Replacements in a minibinder against an ArsC family transcriptional regulator

Target, an ArsC family transcriptional regulator: MLKFYGIKNCNSVKKAMDYLNSKQIEFEFLDIKKLDEETLDFWLSKRSVLELVNTAGMSARKLGLNKEKLQNLSQDEIKVMILQNPTLIKRPLIVKDDEVFIAKEYESF

Starting binder and first template: SLSKKQKERLKELLKVLKELEKGKKKKKPEEYFEKIVERVGKRDFDGIIDEIYKAFKKEKNKEEKEFIAKRGLIILMLLARILIKKLQ

Predicted complex (target, then binder):
């Protein structure tokens, strides 16, 4: 069963759910705002912070984040930033077969 | 910069937070979080603790309040580690 992390009122999340439903792919919807440390550790073990964080989004703009700043953060600083601001993560984030897929990557399923 | 005594206090706080996180002390996270925020001081982390504390106090739902406290304790542990490393 796929783990699908997102926010219910997000257009990109809705499009992804519609795609998975059209392919009859089952998934568990999980609220990304409920992100915990163990889950984040797993995501970071599979993808870099530069891949996971949407630096072009409103959450990043409010924090003044860009790629250069992300590259200068320690691991603990990255975790504080993301746990405090889970909407920084590109949506949807899907865990399938112990791999992490983000944004439109589900289109290959 | 932190004194030697302040560094030792932070290391002791980290030990307490780790024990609570692993469930070795069966205290309610919301009670523990509130007391720890009083000790750490809100100004030390650019308002991050203050934001979490405001959300914690504002939340009426018991399960959501517990979640905010649990995540807040994890963030406090990470912030304490960051501070200790910057002082080395």
């Amino acid at each position: 069963m796929l783990k699908f992390y997102g926010i219910k009122n997000c257009n990109s999340v809705k499009k992804a759910m519609d795609y998975l439903n059209s392919k009859q792919i089952e998934f568990e919807f999980l609220d990304i705002k409920k992100l915990d440390e163990e889950t984040l550790d797993f995501w970071l073990s599979k993808r870099s912070v530069l891949e996971l964080v949407n630096t072009a989004g409103m959450s990043a703009r409010k924090l003044g984040l860009n790629k250069e700043k992300l590259q200068n953060l320690s691991q603990d600083e990255i975790k504080v930033m993301i746990l405090q601001n889970p909407t920084l993560i590109k949506r949807p984030l899907i865990v399938k077969d112990d791999e992490v897929f983000i944004a439109k990557e589900y289109e290959s399923f | 910069s932190l004194s030697k005594k302040q560094k030792e206090r932070l290391k002791e706080l980290l030990k307490v937070l780790k024990e609570l996180e692993k469930g070795k002390k069966k205290k309610k996270p919301e009670e523990y979080f509130e007391k720890i925020v009083e000790r750490v001081g809100k100004r030390d982390f650019d308002g991050i603790i203050d934001e979490i504390y405001k959300a914690f106090k504002k939340e009426k739902n018991k399960e959501e309040k517990e979640f905010i406290a649990k995540r807040g304790l994890i963030i406090l542990m990470l912030l304490a580690r960051i501070l200790i490393k910057k002082l080395q």

All structures here, and every gain, loss or lack of change, were computed rather than measured.

Round 1. Changing the binder's methionine 77 to arginine yielded a tighter predicted binder. Met77, on helix 4, had made no lasting contact with the target, whereas Arg77 formed a salt bridge with target Glu37. Bringing a long, positively charged side chain within reach of that carboxylate probably accounted for the gain. This variant became the template.

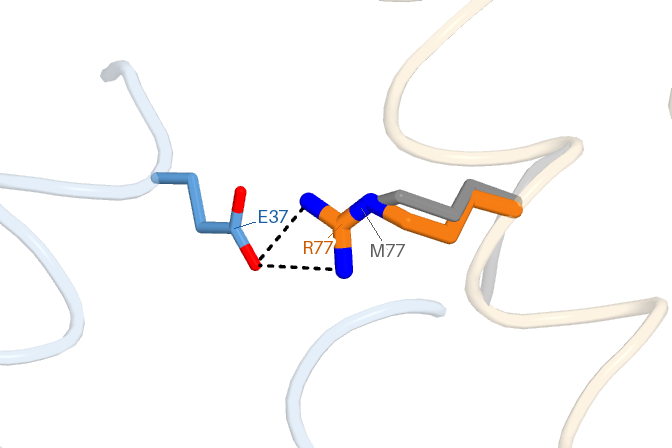
Methionine 77 to arginine beside target Glu37, with the old side chain in gray, the new one in orange and the target in blue. Only one of the repeated predictions is pictured each time, with dashes for its possible hydrogen bonds; a bond that most other predictions lack is treated as absent in the text.

Round 2. The isoleucine 74 to valine variant was expected to keep about the affinity of the template. Both side chains rested against target Glu37 from helix 4. Valine has the same branching near the backbone with one carbon fewer, and that carbon appeared dispensable. The template was kept.

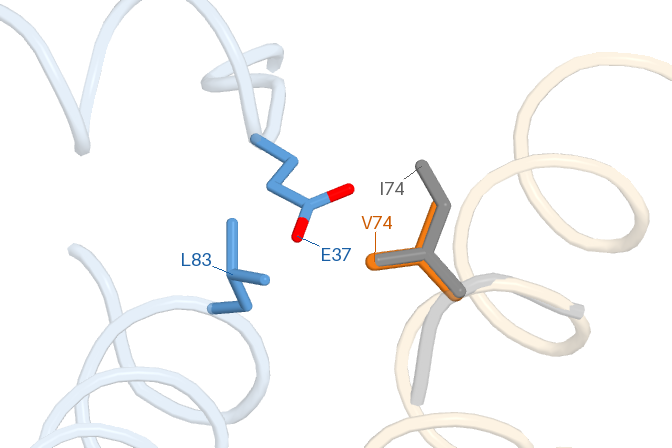
Isoleucine 74 to valine, with target Glu37 and Leu83.

Round 3. With glutamate 51 to asparagine, arginine 71 to glutamate, isoleucine 75 to leucine and arginine 81 to histidine, the modelled interface bound far worse. In the template, Glu51 on helix 3 grazed target Gln84. On helix 4, Arg71 hydrogen-bonded to the backbone of target Lys33, Leu35 and Leu83 and also lay against Leu83, Ile75 sat on target Leu83 and Gln84, and Arg81 paired with target Asp76. The variant could not be placed reliably on the target. Glutamate cannot donate hydrogen bonds as arginine does, and histidine is shorter and mostly uncharged, so both were plausible causes, though neither was isolated. The template stood.

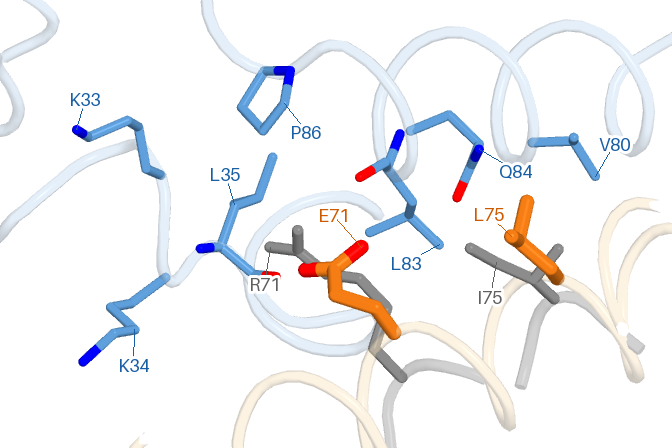
Arginine 71 to glutamate and isoleucine 75 to leucine, laid onto the template's pose near target Lys33, Leu35, Leu83 and Gln84.

Round 4. The model indicated that glutamate 64 to lysine with isoleucine 82 to methionine greatly weakened the interface. Both positions lay on helix 4. The binder's Glu64 had formed a salt bridge with target Lys34, and Lys64 found no stable partner. Met82 lay against target Asp76 and Glu77, as Ile82 had. The charge reversal beside a target lysine was therefore the likelier cause, although the methionine could have contributed. Neither replacement was kept.

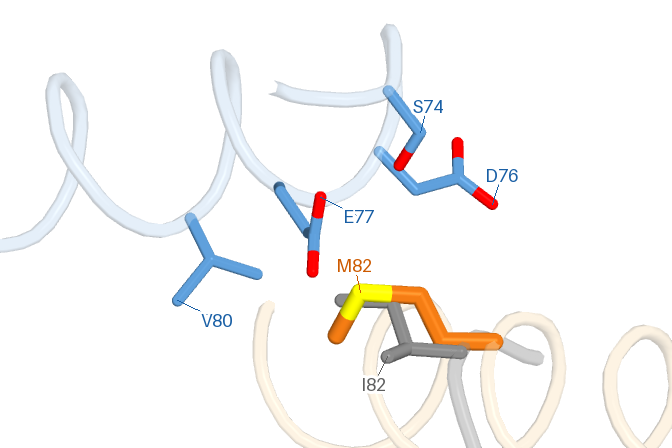
Isoleucine 82 to methionine, with target Ser74, Asp76, Glu77 and Val80.

Round 5. The arginine 71 to methionine variant showed much poorer predicted binding. Arg71 had bonded to the backbone of target Lys33, Leu35 and Leu83, and with Met71 no dependable bound arrangement emerged. Methionine is long and flexible enough to offer some packing, but it has neither a charge nor a side-chain donor for backbone carbonyls. As a lone replacement, it suggested that arginine's polar tip was what mattered here. Arg71 stayed.

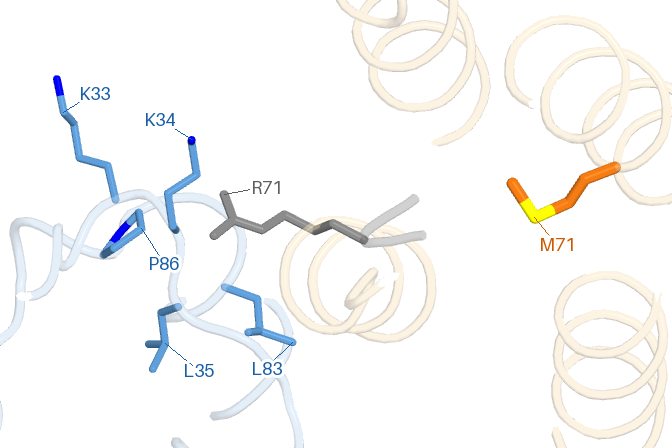
Arginine 71 to methionine, overlaid on the template's pose with target Lys33, Lys34, Leu35 and Leu83.

Round 6. Against the template, isoleucine 52 to histidine with arginine 71 to threonine was predicted to make a far poorer binder. Ile52 on helix 3 had leaned on target Gln84, and His52 lost that contact. Thr71 likewise made no lasting contact, and the binder shifted on the target. Threonine can donate a hydrogen bond, but it was probably too short to reach the backbone that Arg71 had held. The share due to His52 was unknown, and both replacements were dropped.

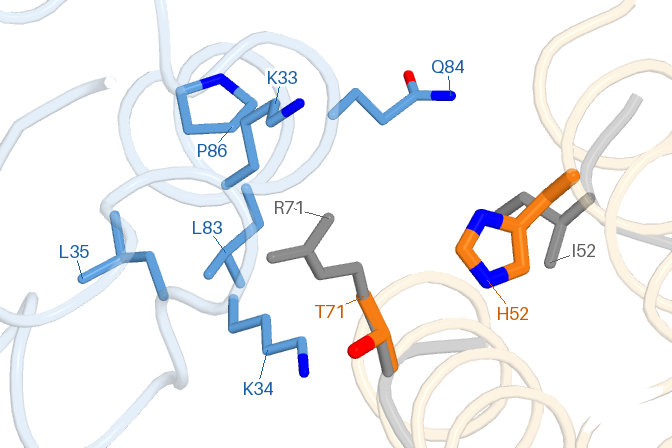
Arginine 71 to threonine and isoleucine 52 to histidine, with target Lys33, Leu35, Leu83 and Gln84.

Round 7. Glycine 23 to alanine and glutamate 30 to isoleucine, applied together, yielded a tighter binder in the prediction. These positions, on binder helices 1 and 2 respectively, had no persistent contact with the target before or after, so contacts did not explain the gain. Alanine favors a helix more than glycine does and might have steadied the fold, but the effects of the two replacements were not separated. Both entered the template.

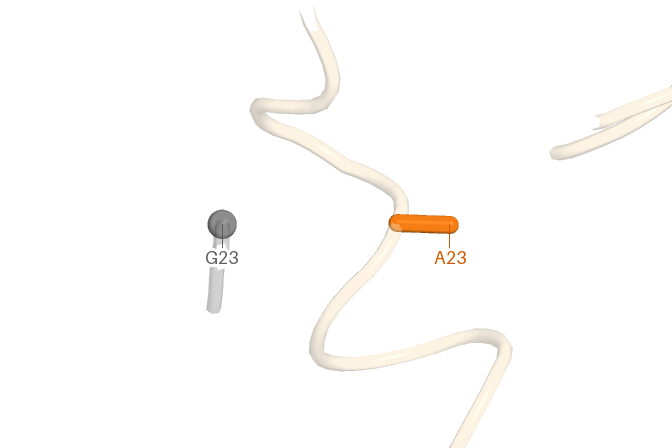
Glycine 23 to alanine, with the old binder laid onto the new pose and no target residue near enough to draw.

Round 8. The isoleucine 48 to leucine variant was predicted to retain roughly the template's affinity. On helix 3, Ile48 had only brushed target Val80 and Gln84, while Leu48 settled against Gln84. Moving the branch point of this hydrophobic side chain seemed to adjust the packing without a net benefit. The template kept Ile48.

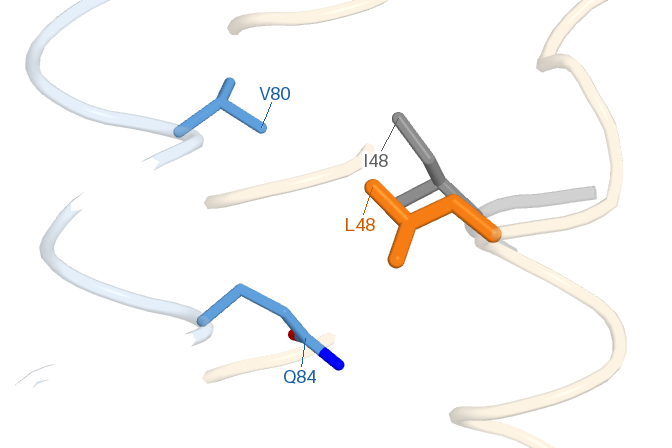
Isoleucine 48 to leucine, with target Val80 and Gln84.

Round 9. For the variant combining lysine 24 to arginine, glutamate 64 to arginine, arginine 71 to phenylalanine and leucine 78 to valine, the computed interface bound much worse. The binder's Lys24, on helix 1, had no regular target partner, but Glu64 had paired with target Lys34, Arg71 had held the target backbone, and Leu78 had nestled against target Asp76, Lys79 and Val80. The variant's position on the target was uncertain. Losing the donors at 71 might have sufficed, so the costs of the reversed charge at 64 and the smaller side chain at 78 could not be read. Nothing was carried forward.

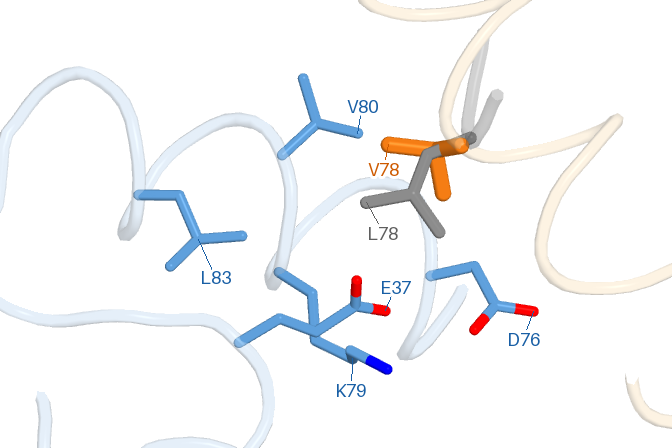
Leucine 78 to valine, with target Glu37, Asp76, Lys79, Val80 and Leu83.

Round 10. According to the model, glutamate 34 to lysine, isoleucine 74 to valine, leucine 83 to glutamate and lysine 85 to arginine together strengthened the interface. The binder's own positions 34, on helix 2, and 83, on helix 4, did not engage the target in either form, and Val74 kept the contact with target Glu37. Near the end of helix 4, Lys85 had only skimmed target Asp76, whereas Arg85 formed a salt bridge with it. Arginine's broad guanidinium group suits a carboxylate, but the gain could be assigned only to the set. All four replacements joined the template.

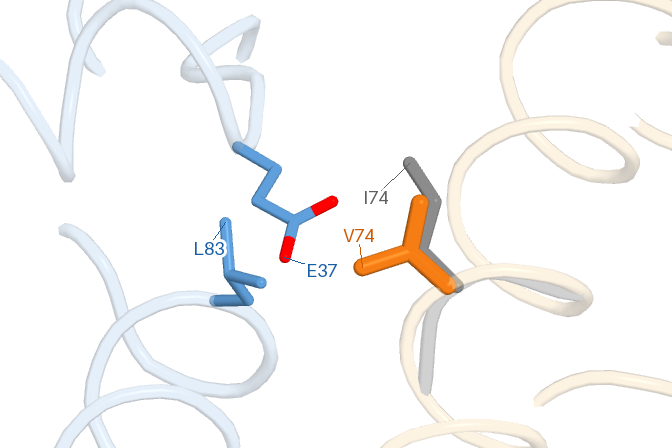
Isoleucine 74 to valine, near target Glu37 and Leu83.

Round 11. The variant with glutamine 6 to glutamate, lysine 26 to glutamate, alanine 55 to serine and arginine 85 to lysine showed essentially unchanged predicted binding. Binder positions 6 and 26 on helix 1, and 55 on helix 3, made no sustained target contact before or after. Returning to Lys85 removed the salt bridge with target Asp76. Unless the other replacements compensated, that bridge was worth little, which cast doubt on it as the source of the previous gain. The template was retained.

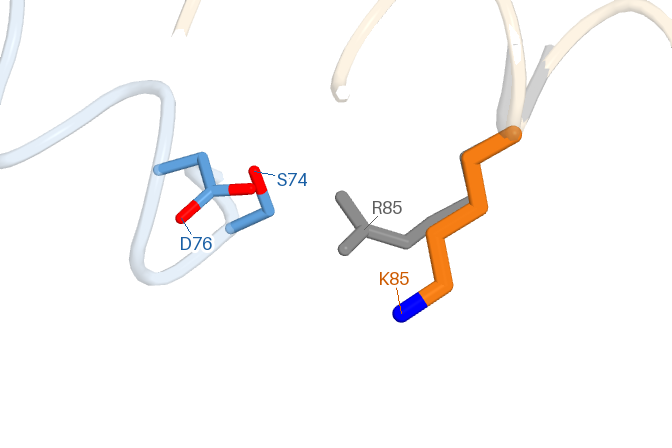
Arginine 85 to lysine, with target Ser74 and Asp76.

Round 12. Relative to the template, arginine 71 to glutamine, leucine 78 to tyrosine, arginine 81 to asparagine and arginine 85 to asparagine were predicted to leave a much poorer binder. No trustworthy placement was found. Shorter, neutral amides had replaced the arginine that held the target backbone and those that paired with target Asp76. A bulky ring had also replaced the leucine beside target Asp76, Lys79 and Val80. Any of these could have contributed, and none was adopted.

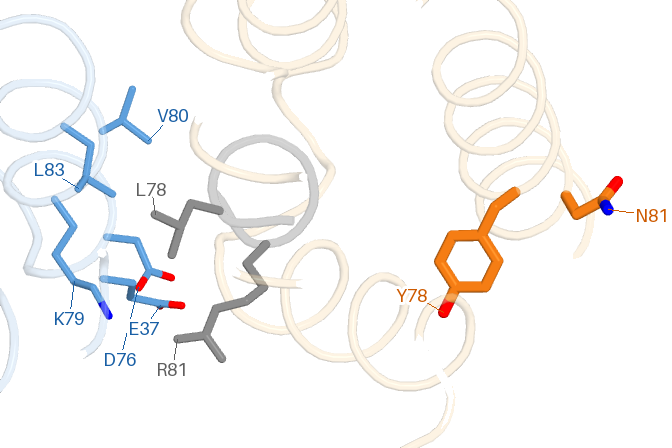
Leucine 78 to tyrosine and arginine 81 to asparagine, laid onto the template's pose near target Glu37, Asp76, Lys79 and Val80.

Round 13. Applying glutamate 64 to tyrosine, arginine 71 to isoleucine, valine 74 to lysine and arginine 81 to tyrosine yielded a far looser modelled binder. The replacements removed the charges that had paired with target Lys34 and Asp76, along with the hydrogen-bond donors at binder position 71. Lys74 might in principle have paired with target Glu37, where Val74 had rested, but the complex was too uncertain to tell. The template did not change.

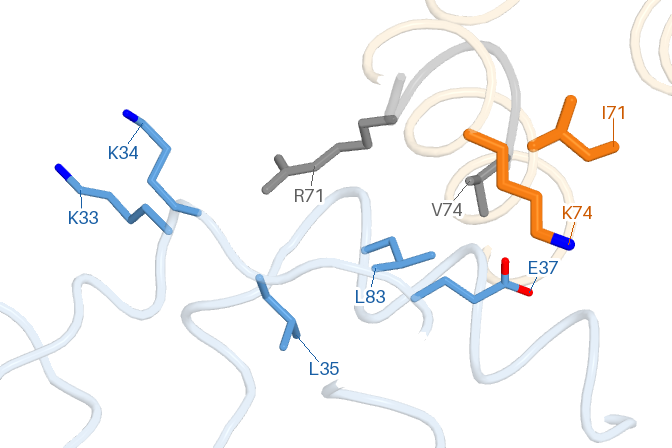
Arginine 71 to isoleucine and valine 74 to lysine, overlaid on the template's pose with target Lys33, Leu35, Glu37 and Leu83.

Round 14. The variant carrying arginine 71 to lysine and arginine 77 to methionine was expected to hold about the same affinity as the template. The binder's Lys71 kept the hydrogen bond to the backbone of target Leu83 but not those to Lys33 and Leu35. Met77 only grazed target Glu37, where Arg77 had formed a salt bridge, and Arg85 also lost its bridge to target Asp76. A long, positive donor at 71 apparently preserved enough of the anchor. The contacts did not explain why undoing the replacement from round 1 carried no evident cost. Both arginines stayed in the template.

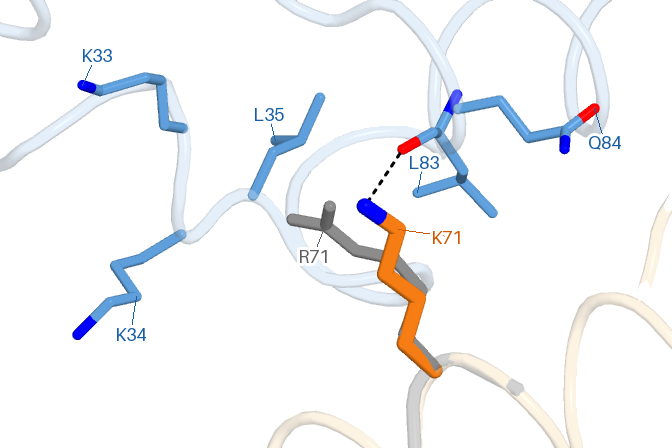
Arginine 71 to lysine, with target Lys33, Leu35, Leu83 and Gln84.

Round 15. For the glutamine 6 to glutamate variant, the predicted interface bound much as before. Neither side chain engaged the target from this site on helix 1, so the added negative charge presumably had little to act on. The replacement was not taken up.

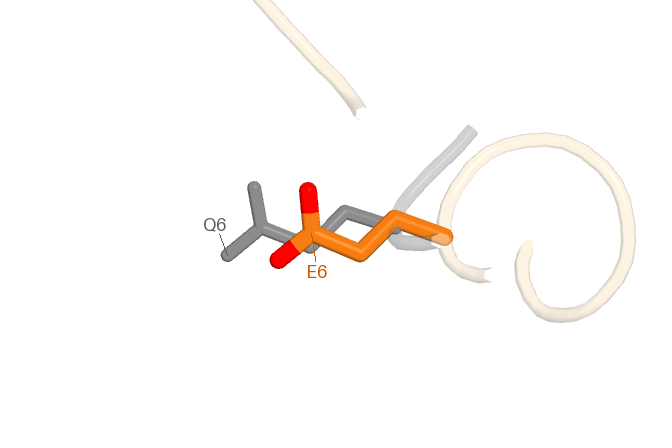
Glutamine 6 to glutamate, with no target residue close enough to show.

Round 16. In the model, arginine 71 to threonine severely weakened the interface. Without Arg71 bonding to the backbone of target Lys33, Leu35 and Leu83, the binder had no well-defined position. The threonine thus produced a large loss without the histidine that accompanied it in round 6, consistent with a need for reach and positive charge. The template remained as it was.

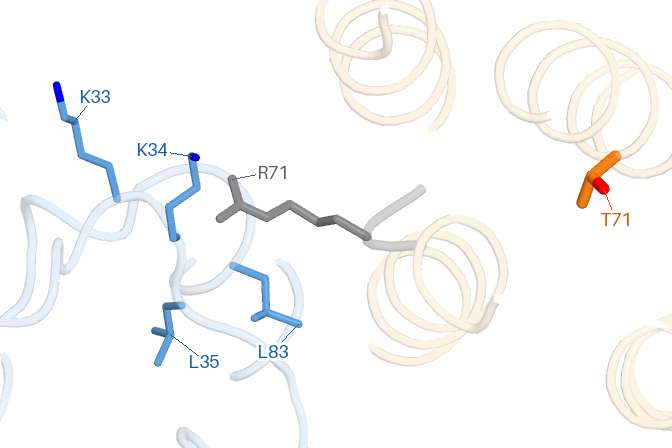
Arginine 71 to threonine, laid onto the template's pose beside target Lys33, Lys34, Leu35 and Leu83.

Round 17. The variant with arginine 71 to aspartate and arginine 85 to lysine showed far poorer computed binding. The binder shifted, Asp71 made only glancing contact with target Leu35 and Leu83, and Lys85 did not keep the salt bridge with target Asp76. Since Lys85 had been tolerated in round 11, the aspartate was the likelier cause. Its short, negative side chain is a poor partner for backbone carbonyl oxygens. Both replacements were discarded.

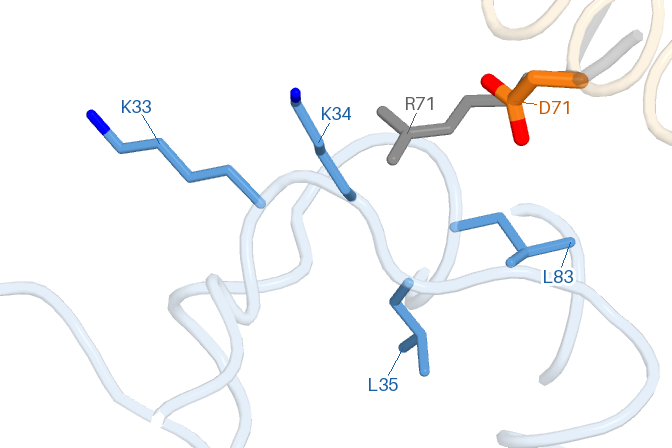
Arginine 71 to aspartate, with target Lys33, Lys34, Leu35 and Leu83.

Round 18. Against the template, arginine 77 to lysine was predicted to leave binding about unchanged. Lys77 formed a salt bridge with target Glu37, as Arg77 had, suggesting that either long, positive side chain could serve there. The template kept Arg77.

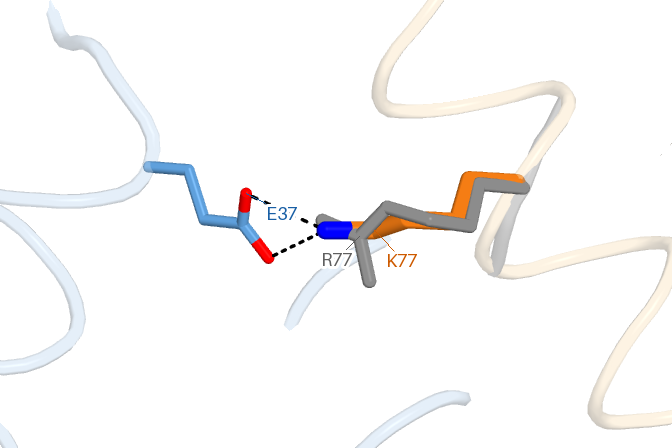
Arginine 77 to lysine, with target Glu37.

The best design overall was the template set in round 10, which was predicted to bind far better than the starting binder. It carried glycine 23 to alanine, glutamate 30 to isoleucine, glutamate 34 to lysine, isoleucine 74 to valine, methionine 77 to arginine, leucine 83 to glutamate and lysine 85 to arginine. Its interface was modelled with confidence.

Final sequence: SLSKKQKERLKELLKVLKELEKAKKKKKPIEYFKKIVERVGKRDFDGIIDEIYKAFKKEKNKEEKEFIAKRGLVILRLLARIEIRKLQ

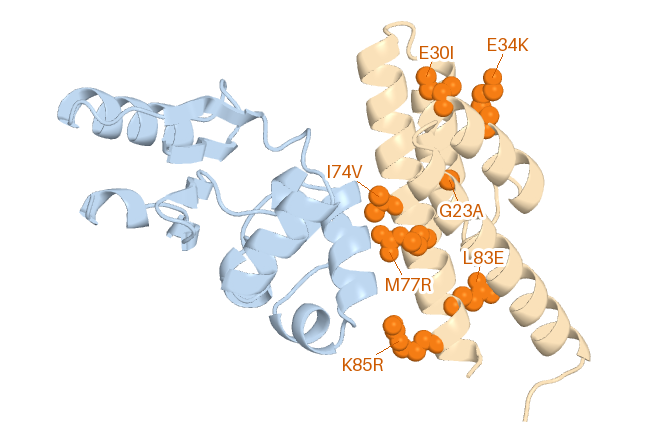
The final complex, with the target in pale blue, the binder in pale orange and the side chains that differ from the start as orange spheres.

For this target, the predictions favored an interface carried by binder helix 4 and anchored by a long, positive hydrogen-bond donor at position 71. Arginine there reached the backbone of target Lys33, Leu35 and Leu83, and lysine was the only substitute tolerated among those tried. Hydrophobic side chains supplied the packing: Phe67 on target Lys34, valine or isoleucine at 74 on target Glu37, Ile75 on target Leu83, and Leu78, Leu79 and Ile82 along the target helix bearing Asp76, Glu77, Lys79 and Val80. Around these, the favored design matched the target's charges, with Glu64 facing target Lys34, arginine (or equally lysine) at 77 facing target Glu37, and Arg81 and Arg85 facing target Asp76. The bridges from 77 and 85 appeared dispensable in some combinations, and replacements away from the interface also brought a predicted gain that the contacts left unexplained.

The predictions argued most clearly against a short, neutral or acidic side chain at binder position 71. They also disfavored variants that gave up the acid at 64, the leucine at 78 or the arginine at 81, although those replacements were only ever tried alongside others.